Designing a minibinder for an MmcQ/YjbR family protein

The target is a putative DNA-binding protein of the MmcQ/YjbR family, with this sequence: MTDASSLPDSPLAGLRAYALTYPEAWEDHPWGETVVKVRQKIFVFLGRDGAAGCHVTVKLPRSAPFALDMANCAPTGYGLGRAGWITATFGAGEDVPLDLLRAWIKESYQAVAPKKLAARLDTQAATGGAGGEPTA

The starting design is a helical minibinder of 64 residues: MTLEEFKRLVEEGESVDLVGAMFVRKVKEGKSTKEVVAILKQFQSLFPEASEELDRFIEEVEKQ

Folding the sequences together gives this model.
């Protein structure tokens, strides 16, 4: 029997793949860490913390107050929290809220990307999914 | 931690504040604030185009 079950076994891999679906998104590895950028600006930082831990850093101008109510989220240090940057940290075996983090990656992209690219996202939604169609 | 990556990211358009925060996280293991500031000032002398922004970032580090 083949072992064709190639399910993602790392939450970072799924978040990285999702971030890379955004217009002009691309991956870079400064200091060996994984970031996803639009043009030359980082909108997702996917960091490993030793062998078992990880963190996700995103810019959340709208959702930061909600994020800061969560135990594993903190303002990104050195003043970046005032700009809406949030770091979420997960230890080994902790549940990772993938749907929430995908929503945060979208918010971060919209906050970081040039307005022209953010407008293309709205245009792509309009052409690809009939923009705002309630297909629920 | 290499200053070349810091400089590359900033010269390509990333903010000194974001790059600085990630740089300090990578280099601070076991270091005092004074040691981290000393490293940043050495980098500042090697990257004068960002000197004013680095002054502001160093002030944020010193508040820690």
């Amino acid at each position: 029997m083949t072992d064709a079950s190639s399910l993602p076994d790392s939450p970072l891999a799924g978040l990285r793949a999702y971030a890379l679906t955004y217009p002009e998104a691309w991956e870079d590895h400064p200091w060996g860490e994984t970031v996803v950028k639009v043009r030359q600006k980082i909108f997702v930082f996917l960091g490993r913390d030793g062998a078992a831990g990880c963190h996700v850093t995103v810019k959340l101008p709208r959702s930061a107050p909600f994020a800061l109510d969560m135990a594993n989220c903190a303002p990104t240090g050195y003043g970046l929290g005032r700009a809406g940057w949030i770091t979420a940290t997960f230890g080994a075996g902790e549940d990772v809220p993938l749907d929430l983090l995908r929503a945060w990656i979208k918010e971060s992209y919209q906050a970081v990307a040039p307005k022209k690219l953010a407008a293309r996202l709205d245009t792509q939604a309009a052409t690809g999914g009939a923009g705002g169609e309630p297909t629920a | 931690m290499t200053l070349e990556e810091f400089k590359r990211l900033v010269e390509e358009g990333e903010s000194v504040d974001l790059v600085g925060a990630m740089f300090v996280r990578k280099v601070k293991e076991g270091k005092s604030t004074k040691e981290v500031v000393a490293i940043l000032k050495q980098f500042q002398s090697l990257f004068p185009e960002a000197s004013e922004e680095l002054d502001r970032f160093i002030e944020e580090v010193e508040k820690q």

The site on the target spans strands bearing D28, K37, I42 and F45, loops bearing P30, W31 and Y78, and a helix bearing L80. All structures and binding changes here come from computer prediction, not laboratory measurement. Each variant is made from the incumbent, the best design so far, and compared with it.

Binder E14, in a loop, rests against target K41 and hydrogen bonds to the backbone of target I42. What does E14L do? The variant is a far poorer predicted binder, and it cannot be placed reliably on the target. Leucine's side chain cannot form a hydrogen bond, so the loop may have lost an anchor.

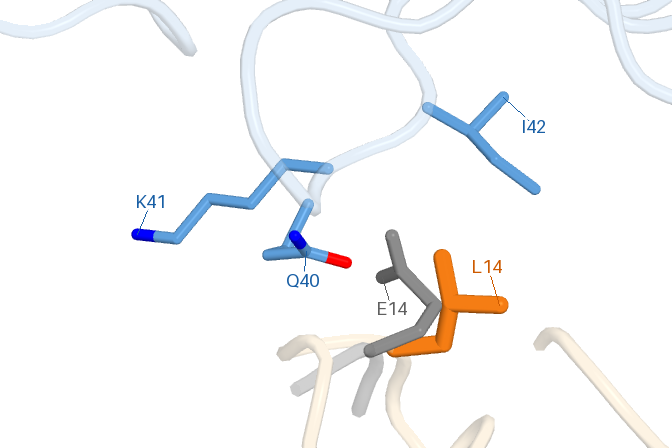
E14L, with the old side chain in gray, the new one in orange and target Q40, K41 and I42 in blue. In every panel, a dashed line is a polar contact in that particular model; some don't hold up in repeat predictions, and the text doesn't count them.

In the binder's first helix, R8 forms a salt bridge with target D28 but lies near the like charge of target K37. How does R8N fare? It is predicted to be very harmful, leaving the binding geometry uncertain. Asparagine is short and neutral, and losing the salt bridge probably outweighs any relief from repulsion.

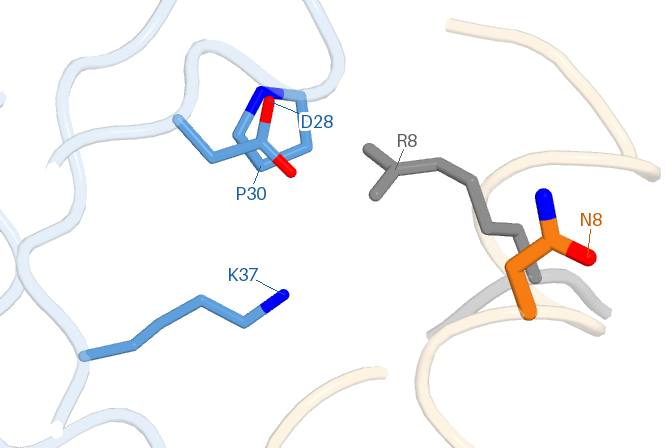
R8N beside target D28, P30 and K37.

Binder E5, on the same helix, lies against target P30 and W31. What follows from shortening it with E5D? The variant is a better predicted binder and becomes the incumbent. D5 keeps both contacts and hydrogen bonds to the backbone of W31, while binder T2 loses its backbone hydrogen bond to that residue. The shorter side chain may hold its carboxylate more favorably against this target loop.

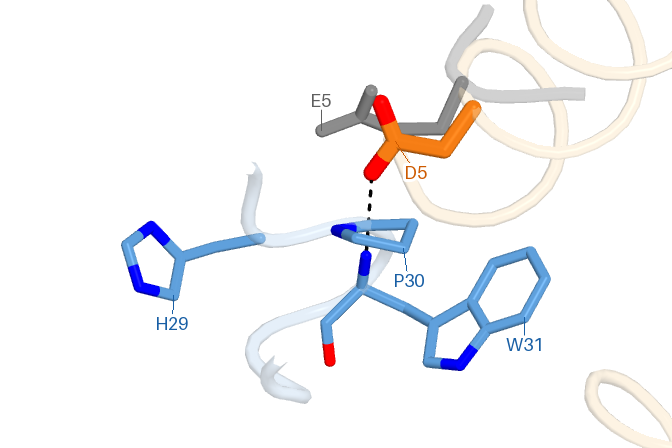
E5D beside target H29, P30 and W31.

Binder L9, also in the first helix, touches target P30, W31 and I42. What is the effect of L9Q? The mutation is predicted to be harmful. Glutamine keeps P30 and hydrogen bonds to target D28 and K37, but gives up W31 and I42. The new polar contacts apparently do not repay the lost hydrophobic packing.

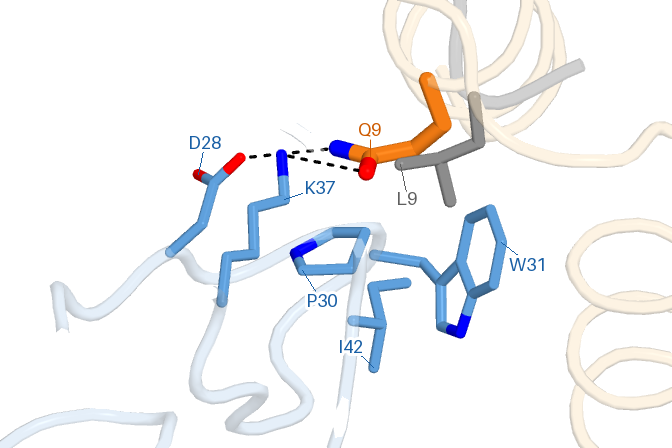
L9Q among target D28, P30, W31, K37 and I42.

In the binder's fourth helix, V61 sits against target Y78. How does V61E compare? It is a poorer predicted binder. Glutamate hydrogen bonds to Y78 in place of the packing, and binder Q64 loses its contact with that tyrosine. The ring seems to prefer a nonpolar neighbor here.

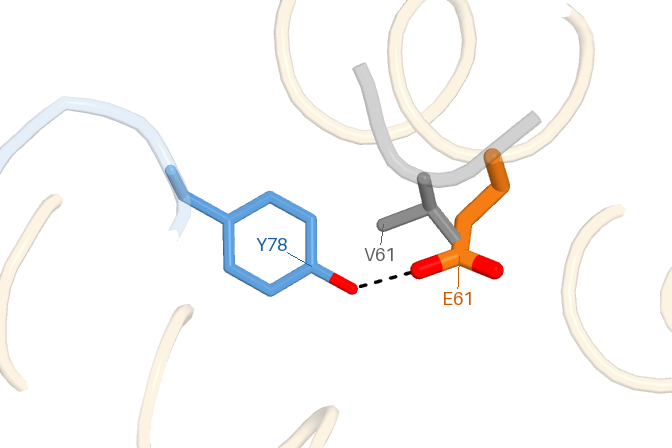
V61E beside target Y78.

What happens when R8A removes the binder arginine that pairs with target D28 near target K37? The variant is a much poorer predicted binder, with no dependable placement. Both neutral replacements fare badly, which suggests that the long, positive side chain matters.

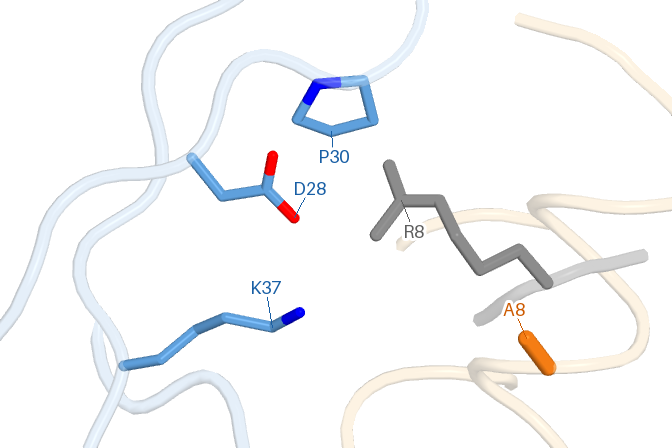
R8A, laid onto the earlier design's pose, with target D28, P30 and K37.

Binder A21, in the second helix, touches target T76 and Y78. What does the bulkier A21M bring? It is predicted to be harmful. Methionine also reaches target F45 and L80, but binder R25 loses its salt bridge to target D49, and binder V61 and Q64 leave Y78. The extra bulk may unsettle neighboring contacts.

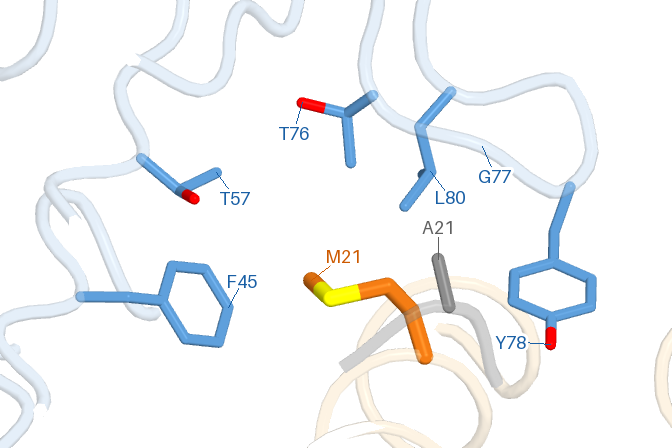
A21M among target F45, T57, T76, G77, Y78 and L80.

Near the binder's N terminus, T2 leans on target W31. How does T2A turn out? It is predicted to be helpful and joins E5D in the incumbent. Alanine only grazes W31, and binder G13 loses its backbone hydrogen bond to target K41, so the contacts do not explain the gain.

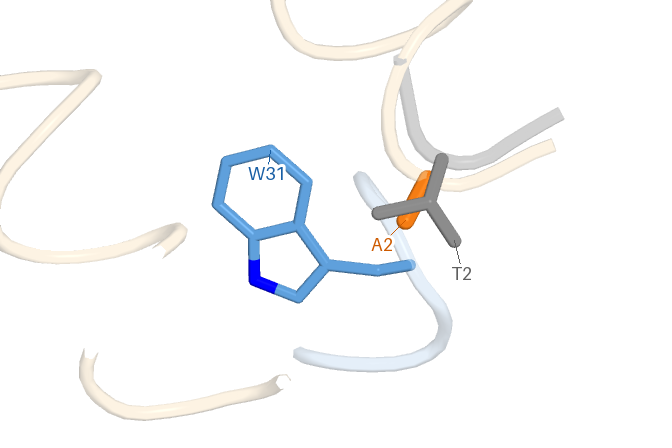
T2A beside target W31.

With T2A in place, binder A21 still touches target T76 and Y78. What does A21M do in this setting? The variant is a poorer predicted binder. Methionine again adds target F45 and L80, but now binder L9 loses target W31 and I42, and binder E14 no longer packs against I42. Fitting the larger residue may cost packing elsewhere.

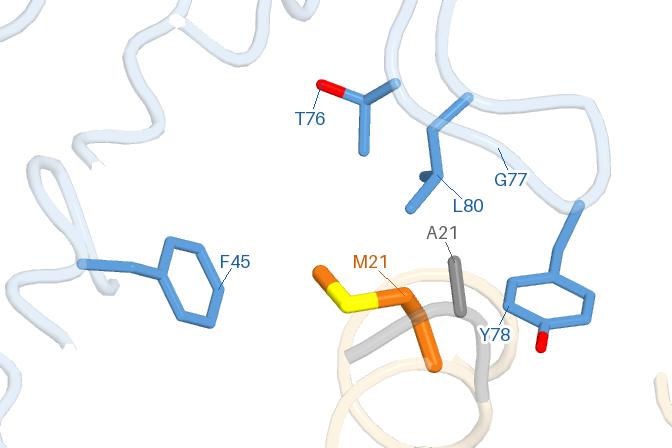
A21M with target F45, T76, G77, Y78 and L80.

Binder D17, in the second helix, touches target L80 and hydrogen bonds to the backbone of target G81, while binder E60, in the fourth, meets target Y78 and L80. What comes of pairing D17P with E60I? Together they are predicted to be very harmful. Isoleucine keeps both contacts, whereas proline scarcely reaches L80 or G81. The lost hydrogen bond or a strained helix could be responsible, but neither mutation is tested alone.

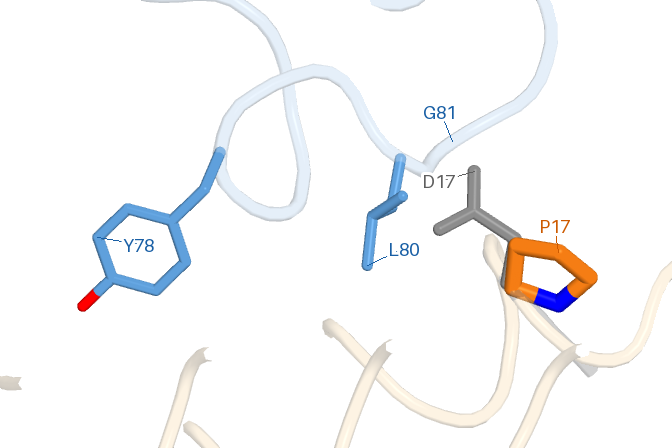
D17P near target Y78, L80 and G81.

Binder F57, in the fourth helix, presses against target Y78 and L80. What does F57A do? It gives a far poorer predicted binder. Alanine makes no lasting contact with the target, binder E60 loses L80, and binder V61 and Q64 lose Y78. The phenyl ring probably seats this whole stretch of the binder.

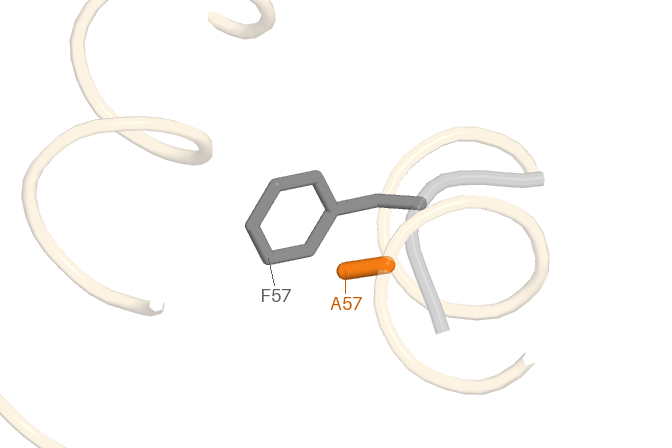
F57A, with the old binder laid onto the new pose and no target residue close enough to draw.

Binder A50 lies in a loop and has no persistent contact with the target. How does A50Y fare? It is predicted to be very harmful. Tyrosine does not engage the target either, yet contacts shift across the interface, with binder L9 losing target I42, for example. An indirect effect on the binder's shape is plausible.

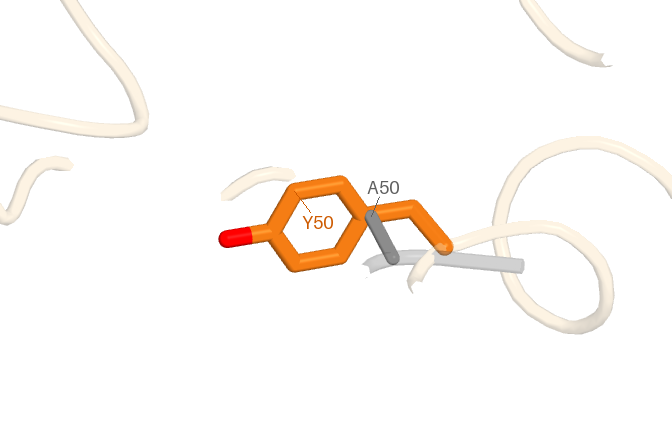
A50Y, with no target residue close enough to draw.

Binder D5 touches target P30 and W31 and bonds to the latter's backbone, while binder M22, in the second helix, lies on target F45 and T57. What happens with D5I and M22Y together? The variant is a much poorer predicted binder, and its position on the target is unresolved. Isoleucine cannot make aspartate's hydrogen bond, and tyrosine may crowd the target's strands; either or both could be the cause.

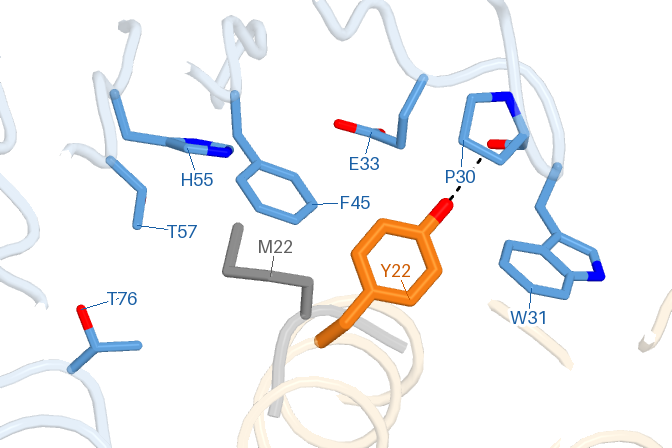
M22Y among target P30, W31, E33, F45, H55, T57 and T76.

Binder F47 is a loop residue without a regular partner on the target. What is the result of F47L? The mutation is predicted to be harmful. Leucine also stays off the target, while binder A21 loses target Y78, binder E60 loses target L80 and other contacts form. The phenylalanine may support the binder's fold, though the contacts give no clear answer.

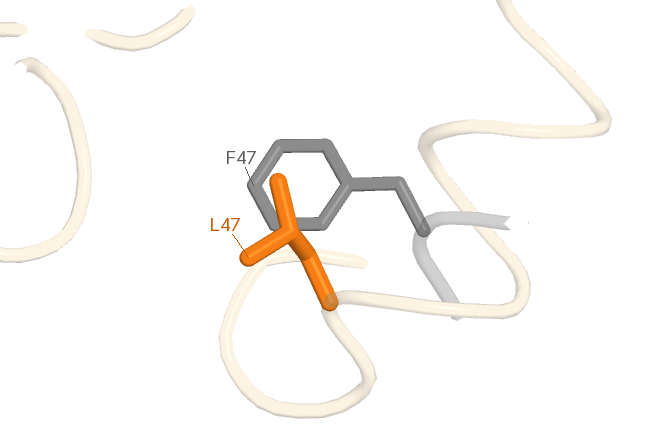
F47L, with no target residue near enough to show.

Binder A21 touches target T76 and Y78, and binder E60 touches target Y78 and L80. What does combining A21M with E60K do? The variant is a better predicted binder, and both mutations enter the incumbent. M21 spans target F45, T76, Y78 and L80, while K60 keeps only Y78. Since A21M alone is predicted to harm the same incumbent, E60K makes the difference when methionine is present. Lysine forms no new salt bridge with the target to explain this, and its effect alone is unknown.

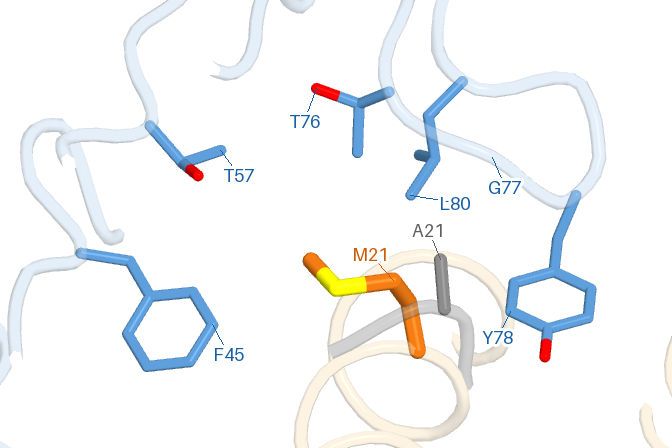
A21M surrounded by target F45, T57, T76, G77, Y78 and L80.

Binder D5 still sits on target P30 and W31, bonded to the W31 backbone. What does restoring glutamate with D5E do now? It is predicted to be very harmful. Glutamate makes the same contacts, hydrogen bond included, so that bond alone cannot explain the preference for aspartate. Binder R25 loses target F45 and D49, hinting that the longer side chain shifts how the binder sits.

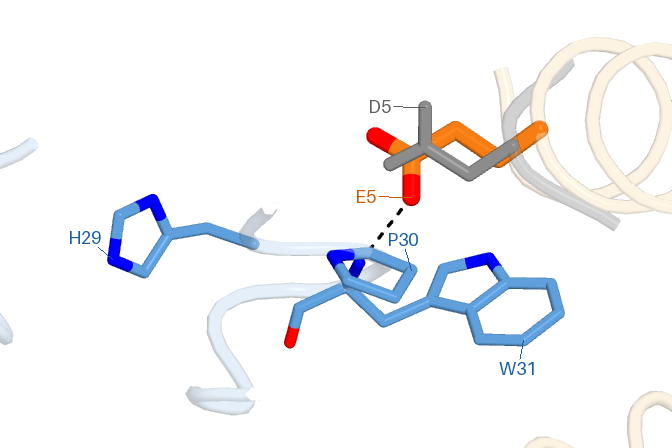
D5E beside target H29, P30 and W31.

Binder A2 now makes a backbone hydrogen bond to target W31, and binder D17 touches target L80. How do A2T and D17E fare together? The variant is a far poorer predicted binder. Both positions keep those contacts, but binder L18 and M22 lose target I42. Undoing T2A may contribute, although its share cannot be separated from that of D17E.

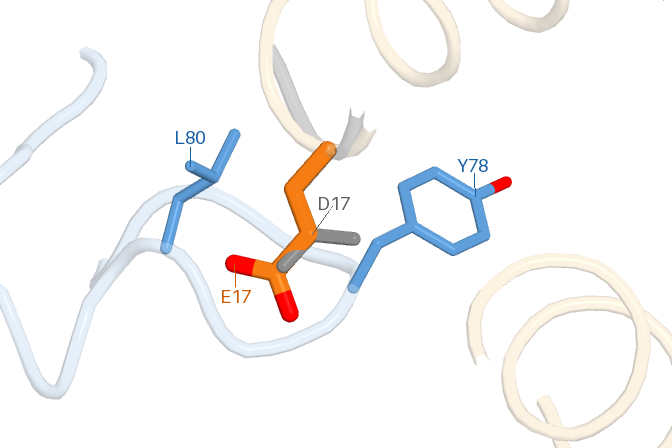
D17E beside target Y78 and L80.

Binder D55, in the fourth helix, makes no sustained contact with the target. What does D55S change? It is predicted to be harmful. Serine likewise stays clear, while binder L18 and M22 lose target I42 amid other shifts. Serine's weaker preference for helices could matter, but no direct contact accounts for the result.

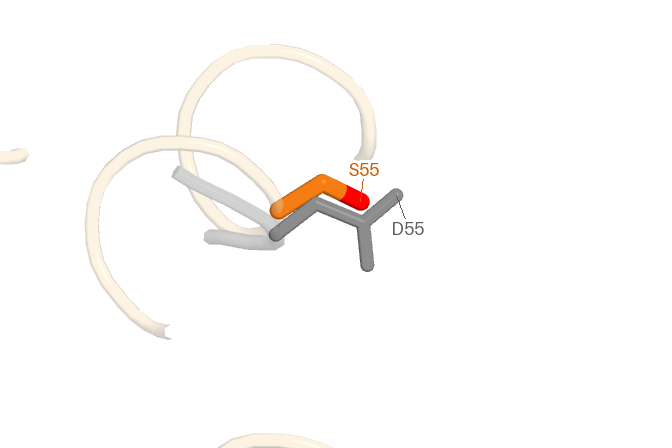
D55S, with no target residue within drawing range.

The best design carries T2A, E5D, A21M and E60K, and is a far better predicted binder than the start, with a confidently modelled interface. Its sequence is: MALEDFKRLVEEGESVDLVGMMFVRKVKEGKSTKEVVAILKQFQSLFPEASEELDRFIEKVEKQ

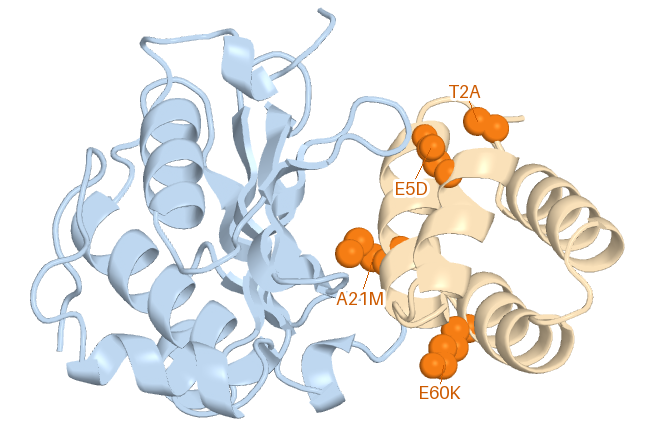
The final complex, with the target in pale blue, the binder in pale orange and the side chains that differ from the start as orange spheres.

The predictions favor a binder that surrounds two aromatic loop residues of the target, W31 and Y78, and holds polar anchors on its strands. Around target P30 and W31, they favor a small alanine at binder position 2, a short aspartate at 5 and a hydrophobic leucine at 9, with binder F6, V19, F23 and K26 completing the contact. The likely anchors are binder R8, whose positive charge pairs with target D28, and binder E14, which accepts a hydrogen bond from the backbone of target I42. Around target Y78, they favor aromatic F57 and nonpolar V61 on the binder, and methionine at 21 only in the company of lysine at 60.

The predictions argue against removing those anchors, trading hydrophobic packing for hydrogen bonds at binder positions 9 and 61, or lengthening the acid at 5. They also favor keeping binder F47, A50 and D55, where the replacements tried weaken predicted binding without engaging the target.